Client: Which surface of the target, a bacterial LuxR family transcriptional regulator, does this antibody Fv cover?

Target: MDQEKKHKLKQEYKQTPQPMGIFRLRNLVNHKILVGSSTSLDKKFNGLQMSLDSGVYPSKDLIRDWTEYGRESFVFEILDELEPRDVPDYQVKADLKALEELWLEKLKPFEERGYNWKNKNKYMAK

Starting Fv: VH: EVKLLESGGGLVKPGGSLKLSCTASGITSGLSMMSWVRQIPEKRLEWVASITTRGTPFYPDSVAGRFTISRDNVRNILYLQMSSLRSEDTALYYCARGALMIYWGQGTLVTVSS VL: DIVMTQAAFSNPVTLGTSASISCRSTKSVVLYDGTDALYWYLQKPGQSPQLLIYQLTKRASGVPNRFSSSGSGTDFTLRISRVEAEDVGVYYCAQSYTGKITFGGGTKLEIK

Consultant: The heavy chain (HC) covers a glutamate-bearing helical stretch, and the light chain (LC) covers neighboring strands with arginine and hydrophobic side chains. All structures and binding effects here are computed estimates, untested by experiment. Numbering runs sequentially along each chain, and each round modifies the template, the best design so far.

Client: The first round puts tyrosine in place of HC Thr52 and lysine in place of LC Leu31. The threonine hydrogen-bonds to target Glu68 and rests against it and Tyr69; the leucine touches target His31. Is this likely to strengthen binding?

Consultant: No, it probably weakens it greatly, so the template stays. No reliable bound arrangement emerges, and neither mutation can be singled out.

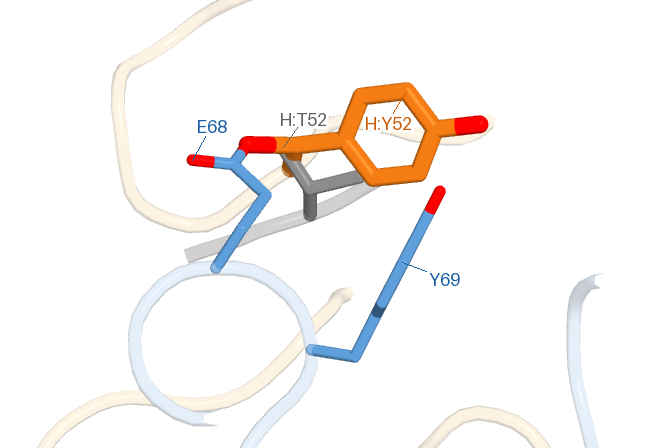
Tyrosine in place of HC Thr52 near target Glu68 and Tyr69, with the old side chain gray, the new one orange and target residues blue. Only one of the repeated predictions is pictured each time, with dashes for its possible hydrogen bonds; the text counts only contacts that most of the models share.

Client: With only histidine in place of HC Thr52, facing that same pair, is the variant a poorer binder than the template?

Consultant: Yes, it is predicted to be poorer. Histidine keeps threonine's contacts, but others shift, with hydrogen bonds to target Ser73 and Arg26 lost despite gains elsewhere. This CDR-H2 site may accommodate a small side chain better than a ring.

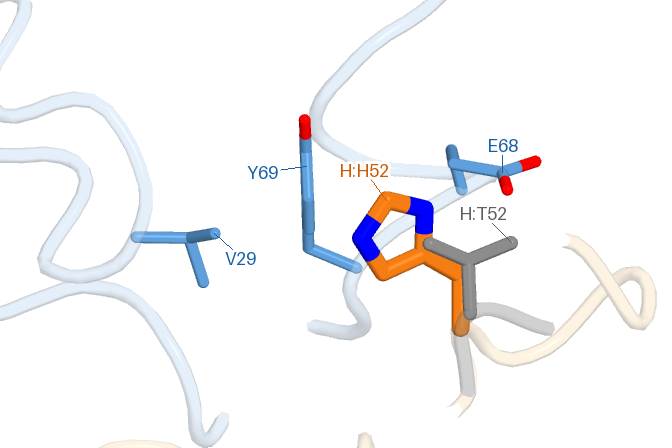
Histidine in place of HC Thr52, with target Val29, Glu68 and Tyr69.

Client: HC Thr56 also hydrogen-bonds to target Glu68. Does serine in its place reduce the binder's hold?

Consultant: No, the predicted hold is about the same, and threonine stays. Serine hardly reaches Glu68, while LC Lys58 gains a salt bridge to target Glu77. The lost bond seems dispensable or compensated.

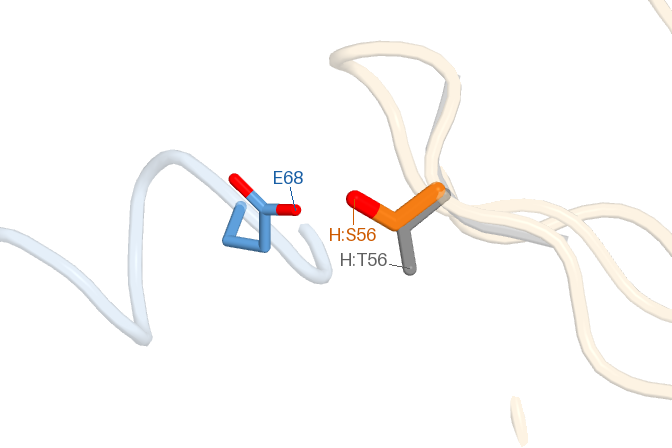
Serine in place of HC Thr56, with target Glu68.

Client: HC Thr53 hydrogen-bonds to the backbone of target Thr67 and Glu68. Does asparagine in its place make a better or worse binder?

Consultant: Neither; it is predicted to be comparable and is not kept. Asparagine retains the Thr67 bond and a backbone-to-backbone bond with Glu68, which may make it an adequate substitute.

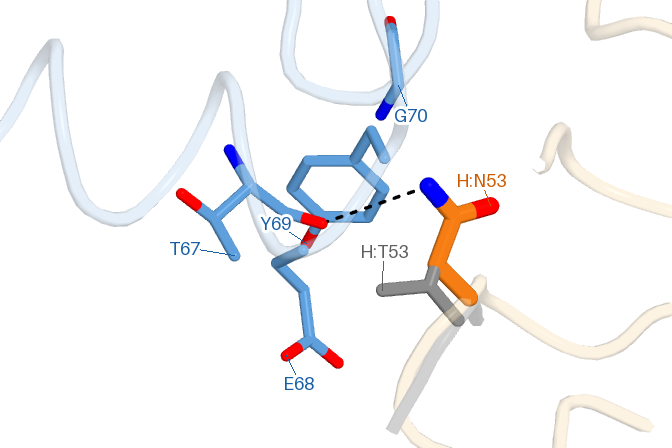
Asparagine in place of HC Thr53, with target Thr67 through Gly70.

Client: In CDR-H3, HC Arg97 forms a salt bridge with target Glu72, and HC Leu100 lies against target Leu28. Claim: valine in place of Arg97 plus glutamate in place of Leu100 beats the template. Agree or disagree?

Consultant: Disagree; predicted binding is far worse, with no trustworthy pose to inspect. Removing a charge partner and putting an acid beside a hydrophobic residue could each be costly.

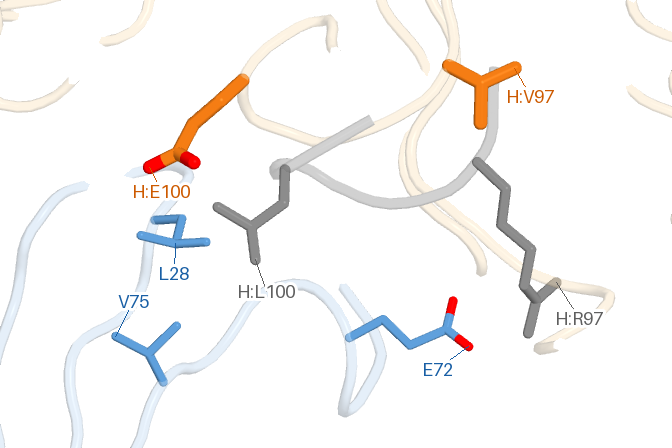
Valine in place of HC Arg97 and glutamate in place of HC Leu100, with target Leu28, Glu72 and Val75.

Client: Rate histidine in place of HC Leu31, a CDR-H1 residue that only grazes target Gly70.

Consultant: Neutral, most likely, so the template is unchanged. Histidine also just grazes Gly70, suggesting that this side chain contributes little.

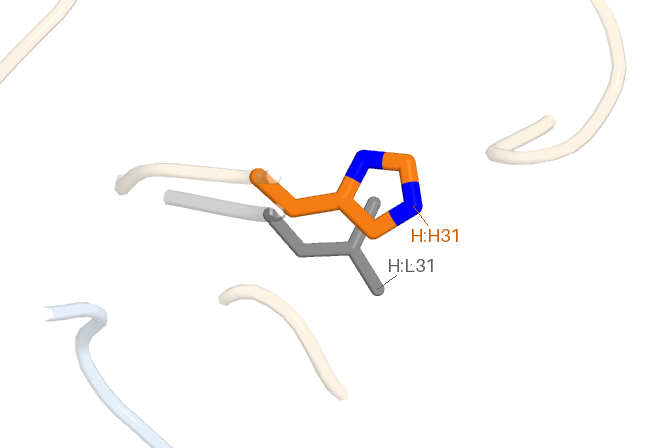
Histidine in place of HC Leu31, with no target residue close enough to draw.

Client: In CDR-L1, LC Tyr32 leans on target Arg113 and hydrogen-bonds to its backbone. Is phenylalanine in its place likely to strengthen binding?

Consultant: Yes, likely, and it joins the template. The hydrogen bond goes, but the ring keeps Arg113 and adds contact with target Ile33. Without its hydroxyl, it may settle more comfortably against that hydrophobic side chain.

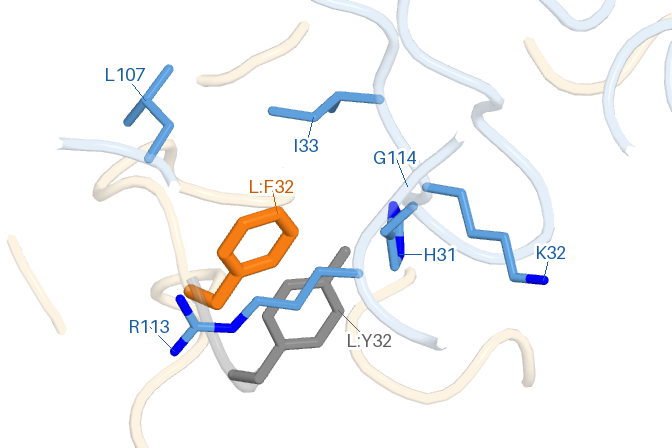
Phenylalanine in place of LC Tyr32, with target residues including Ile33, Leu107 and Arg113.

Client: Take alanine in place of HC Ser32 and isoleucine in place of LC Ala37. The serine skims target Tyr69, Gly70, Glu72 and Ser73, while Ala37 scarcely reaches target His31. Is this a poorer binder?

Consultant: No, it is predicted to be better, and both mutations carry forward. LC Ile37 now sits against His31, while HC Ala32 remains marginal. The larger side chain plausibly fills a gap, though the credit cannot be divided.

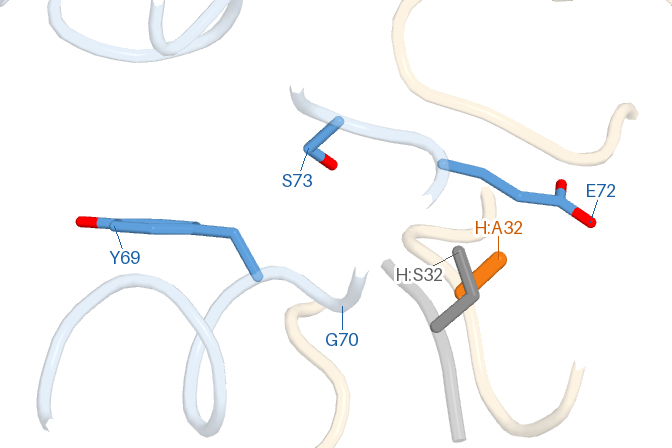
Alanine in place of HC Ser32, with target Tyr69, Gly70, Glu72 and Ser73.

Client: LC Asp33 forms salt bridges with target Arg24 and Arg26. Does methionine in its place loosen the hold?

Consultant: Yes, the predicted hold is greatly reduced, so aspartate stays. Methionine loses both bridges and meets target Ile33, which LC Phe32 no longer packs against. The paired arginines appear to need a negative partner.

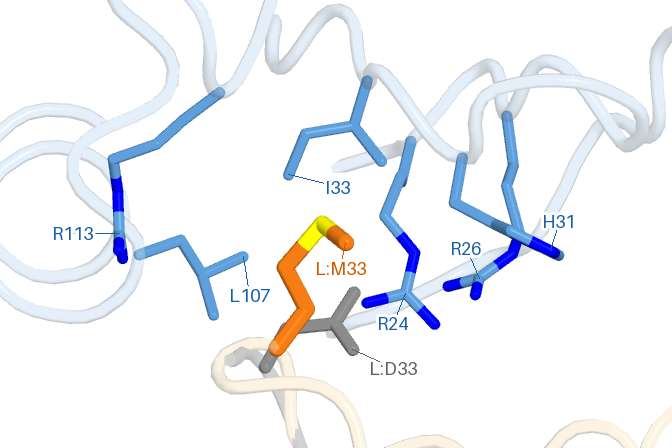
Methionine in place of LC Asp33, with target residues including Arg24, Arg26 and Ile33.

Client: Consider phenylalanine in place of HC Thr53, which bonds to target Thr67 and Glu68 and now touches Tyr69, with asparagine in place of LC Ser96, whose backbone bonds to target His31. Better or worse?

Consultant: A worse binder, by prediction, so neither is kept. HC Phe53 retains only the backbone-to-backbone bond with Glu68. LC Asn96 keeps its His31 bond, but neighboring LC Tyr97 loses its own. Either the ring's bulk or a disturbed CDR-L3 could be responsible.

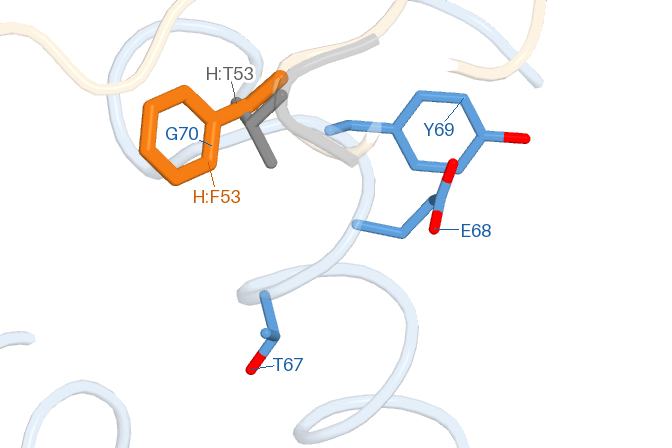
Phenylalanine in place of HC Thr53, with target Thr67 through Gly70.

Client: Claim: asparagine in place of HC Thr56, a hydrogen-bond partner of target Glu68, improves on the template. Agree or disagree?

Consultant: Disagree; predicted binding is about equal, and the template stands. Asparagine makes the same bond. Taken with serine, this suggests a tolerant position.

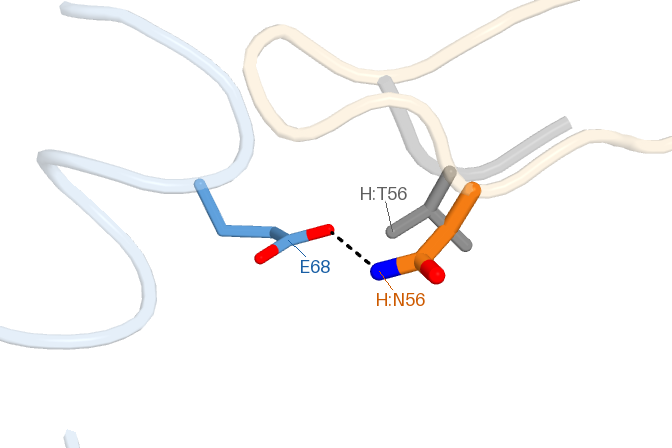
Asparagine in place of HC Thr56, with target Glu68.

Client: Rate leucine in place of HC Thr56 together with isoleucine in place of HC Arg97. The originals engage target Glu68 and Glu72, respectively.

Consultant: Very harmful, most likely, and both are dropped. Leucine only brushes target Glu68 and Tyr69, and isoleucine makes no lasting contact. Since serine at HC position 56 gives up the Glu68 bond harmlessly, the lost salt bridge is the likelier cause, though it is not isolated.

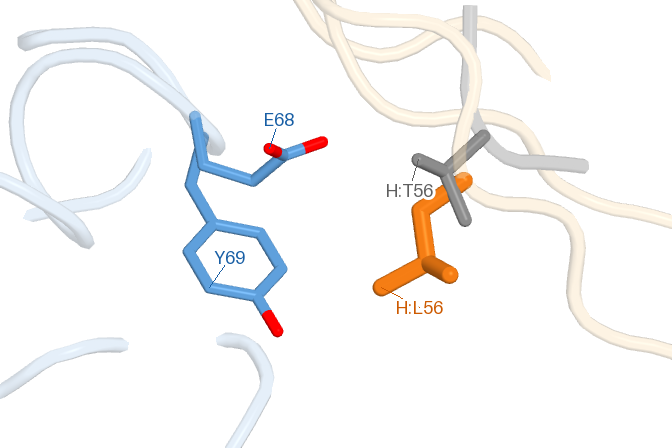
Leucine in place of HC Thr56, with target Glu68 and Tyr69.

Client: HC Ser29 hydrogen-bonds to target Glu72, and HC Leu100 contacts target Leu28. Is asparagine in place of Ser29, with alanine in place of Leu100, likely to strengthen binding?

Consultant: No, it probably weakens it, so the template stays. Asparagine keeps the bond and adds contact with target Arg71, whereas alanine barely reaches Leu28. Lost hydrophobic packing is a plausible cause, but the mutations come together.

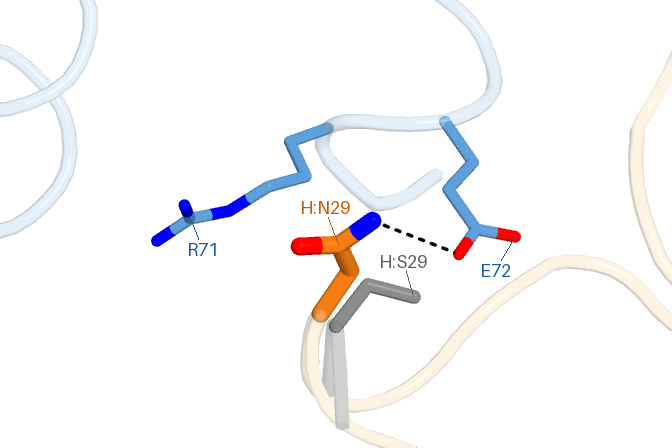
Asparagine in place of HC Ser29, with target Arg71 and Glu72.

Client: Now put valine in place of both HC Thr53, with its bonds to target Thr67 and Glu68, and LC Thr35, which touches and hydrogen-bonds to target Arg26. Is this a poorer binder than the template?

Consultant: No, it is predicted to be better and becomes the template. HC Val53 keeps only the backbone-to-backbone bond with Glu68, and LC Val35 only its packing against Arg26. The contacts do not explain the gain. Valine resembles threonine in shape and may cost less to bury, at either site.

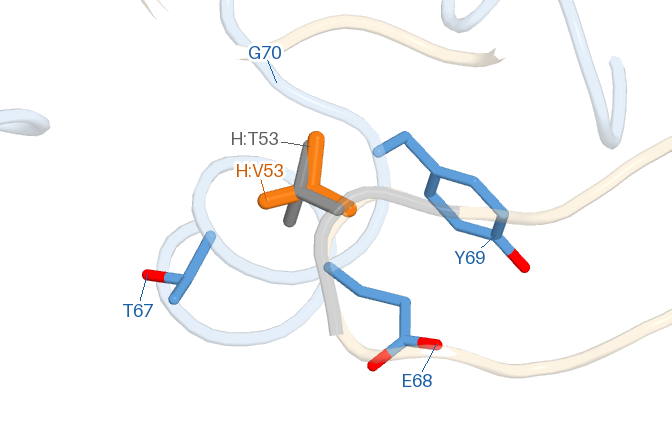
Valine in place of HC Thr53, with target Thr67 through Gly70.

Client: Does the hold weaken with phenylalanine in place of HC Leu31, which skims target Gly70, and isoleucine in place of HC Val53, backbone-bonded to target Glu68?

Consultant: No, the predicted hold is essentially unaffected, and neither is adopted. Phenylalanine stays peripheral. Isoleucine keeps the bond and adds packing against target Glu68 and Tyr69, so extra contact need not mean improvement.

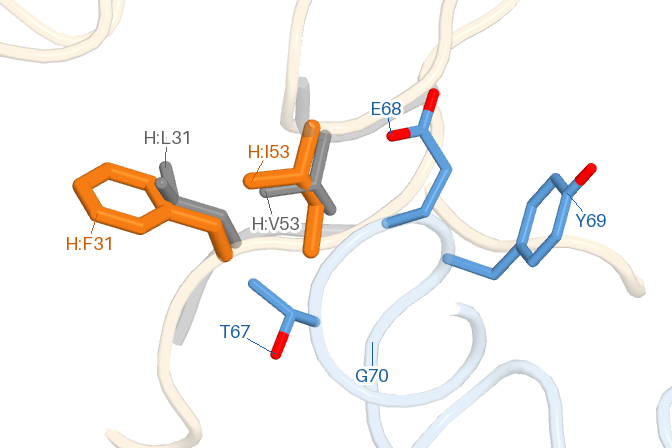
Isoleucine in place of HC Val53 and phenylalanine in place of HC Leu31, with target Thr67 through Gly70.

Client: Which design is best overall?

Consultant: The one carrying HC Ala32 and Val53 with LC Phe32, Val35 and Ile37. It is predicted to bind far better than the starting Fv, with a confidently modeled interface.

Its sequence: VH: EVKLLESGGGLVKPGGSLKLSCTASGITSGLAMMSWVRQIPEKRLEWVASITVRGTPFYPDSVAGRFTISRDNVRNILYLQMSSLRSEDTALYYCARGALMIYWGQGTLVTVSS VL: DIVMTQAAFSNPVTLGTSASISCRSTKSVVLFDGVDILYWYLQKPGQSPQLLIYQLTKRASGVPNRFSSSGSGTDFTLRISRVEAEDVGVYYCAQSYTGKITFGGGTKLEIK

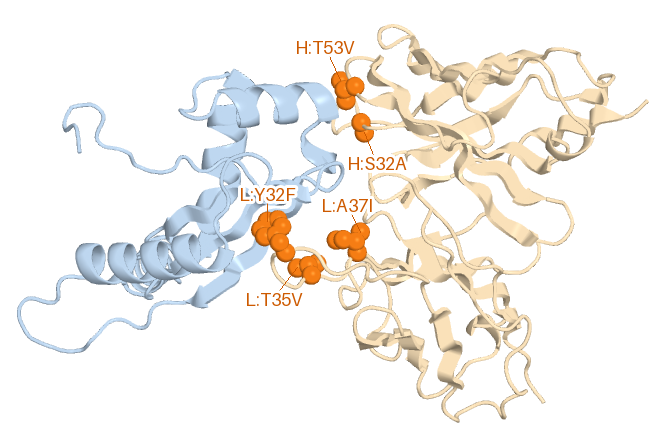
The whole final complex, with the target pale blue, the binder pale orange and side chains that differ from the start as orange spheres.

Client: What does this target want from a binder?

Consultant: The predictions favor two charge anchors: LC Asp33 facing target Arg24 and Arg26, and, on evidence from paired mutations, HC Arg97 facing target Glu72. Around them they favor hydrophobic packing, with LC Phe32 on target Ile33 and Arg113. Paired mutations also support LC Ile37 on target His31, LC Val35 on target Arg26 and HC Leu100 on target Leu28.

Near target Glu68, they favor a small hydrogen-bonding residue at HC position 52 and a modest side chain such as valine at 53, whose backbone supplies the bond. HC positions 31 and 56 allow some variety. The predictions argue against rings at HC position 52 and possibly 53, against removing either charge anchor, and against shrinking or charging HC Leu100.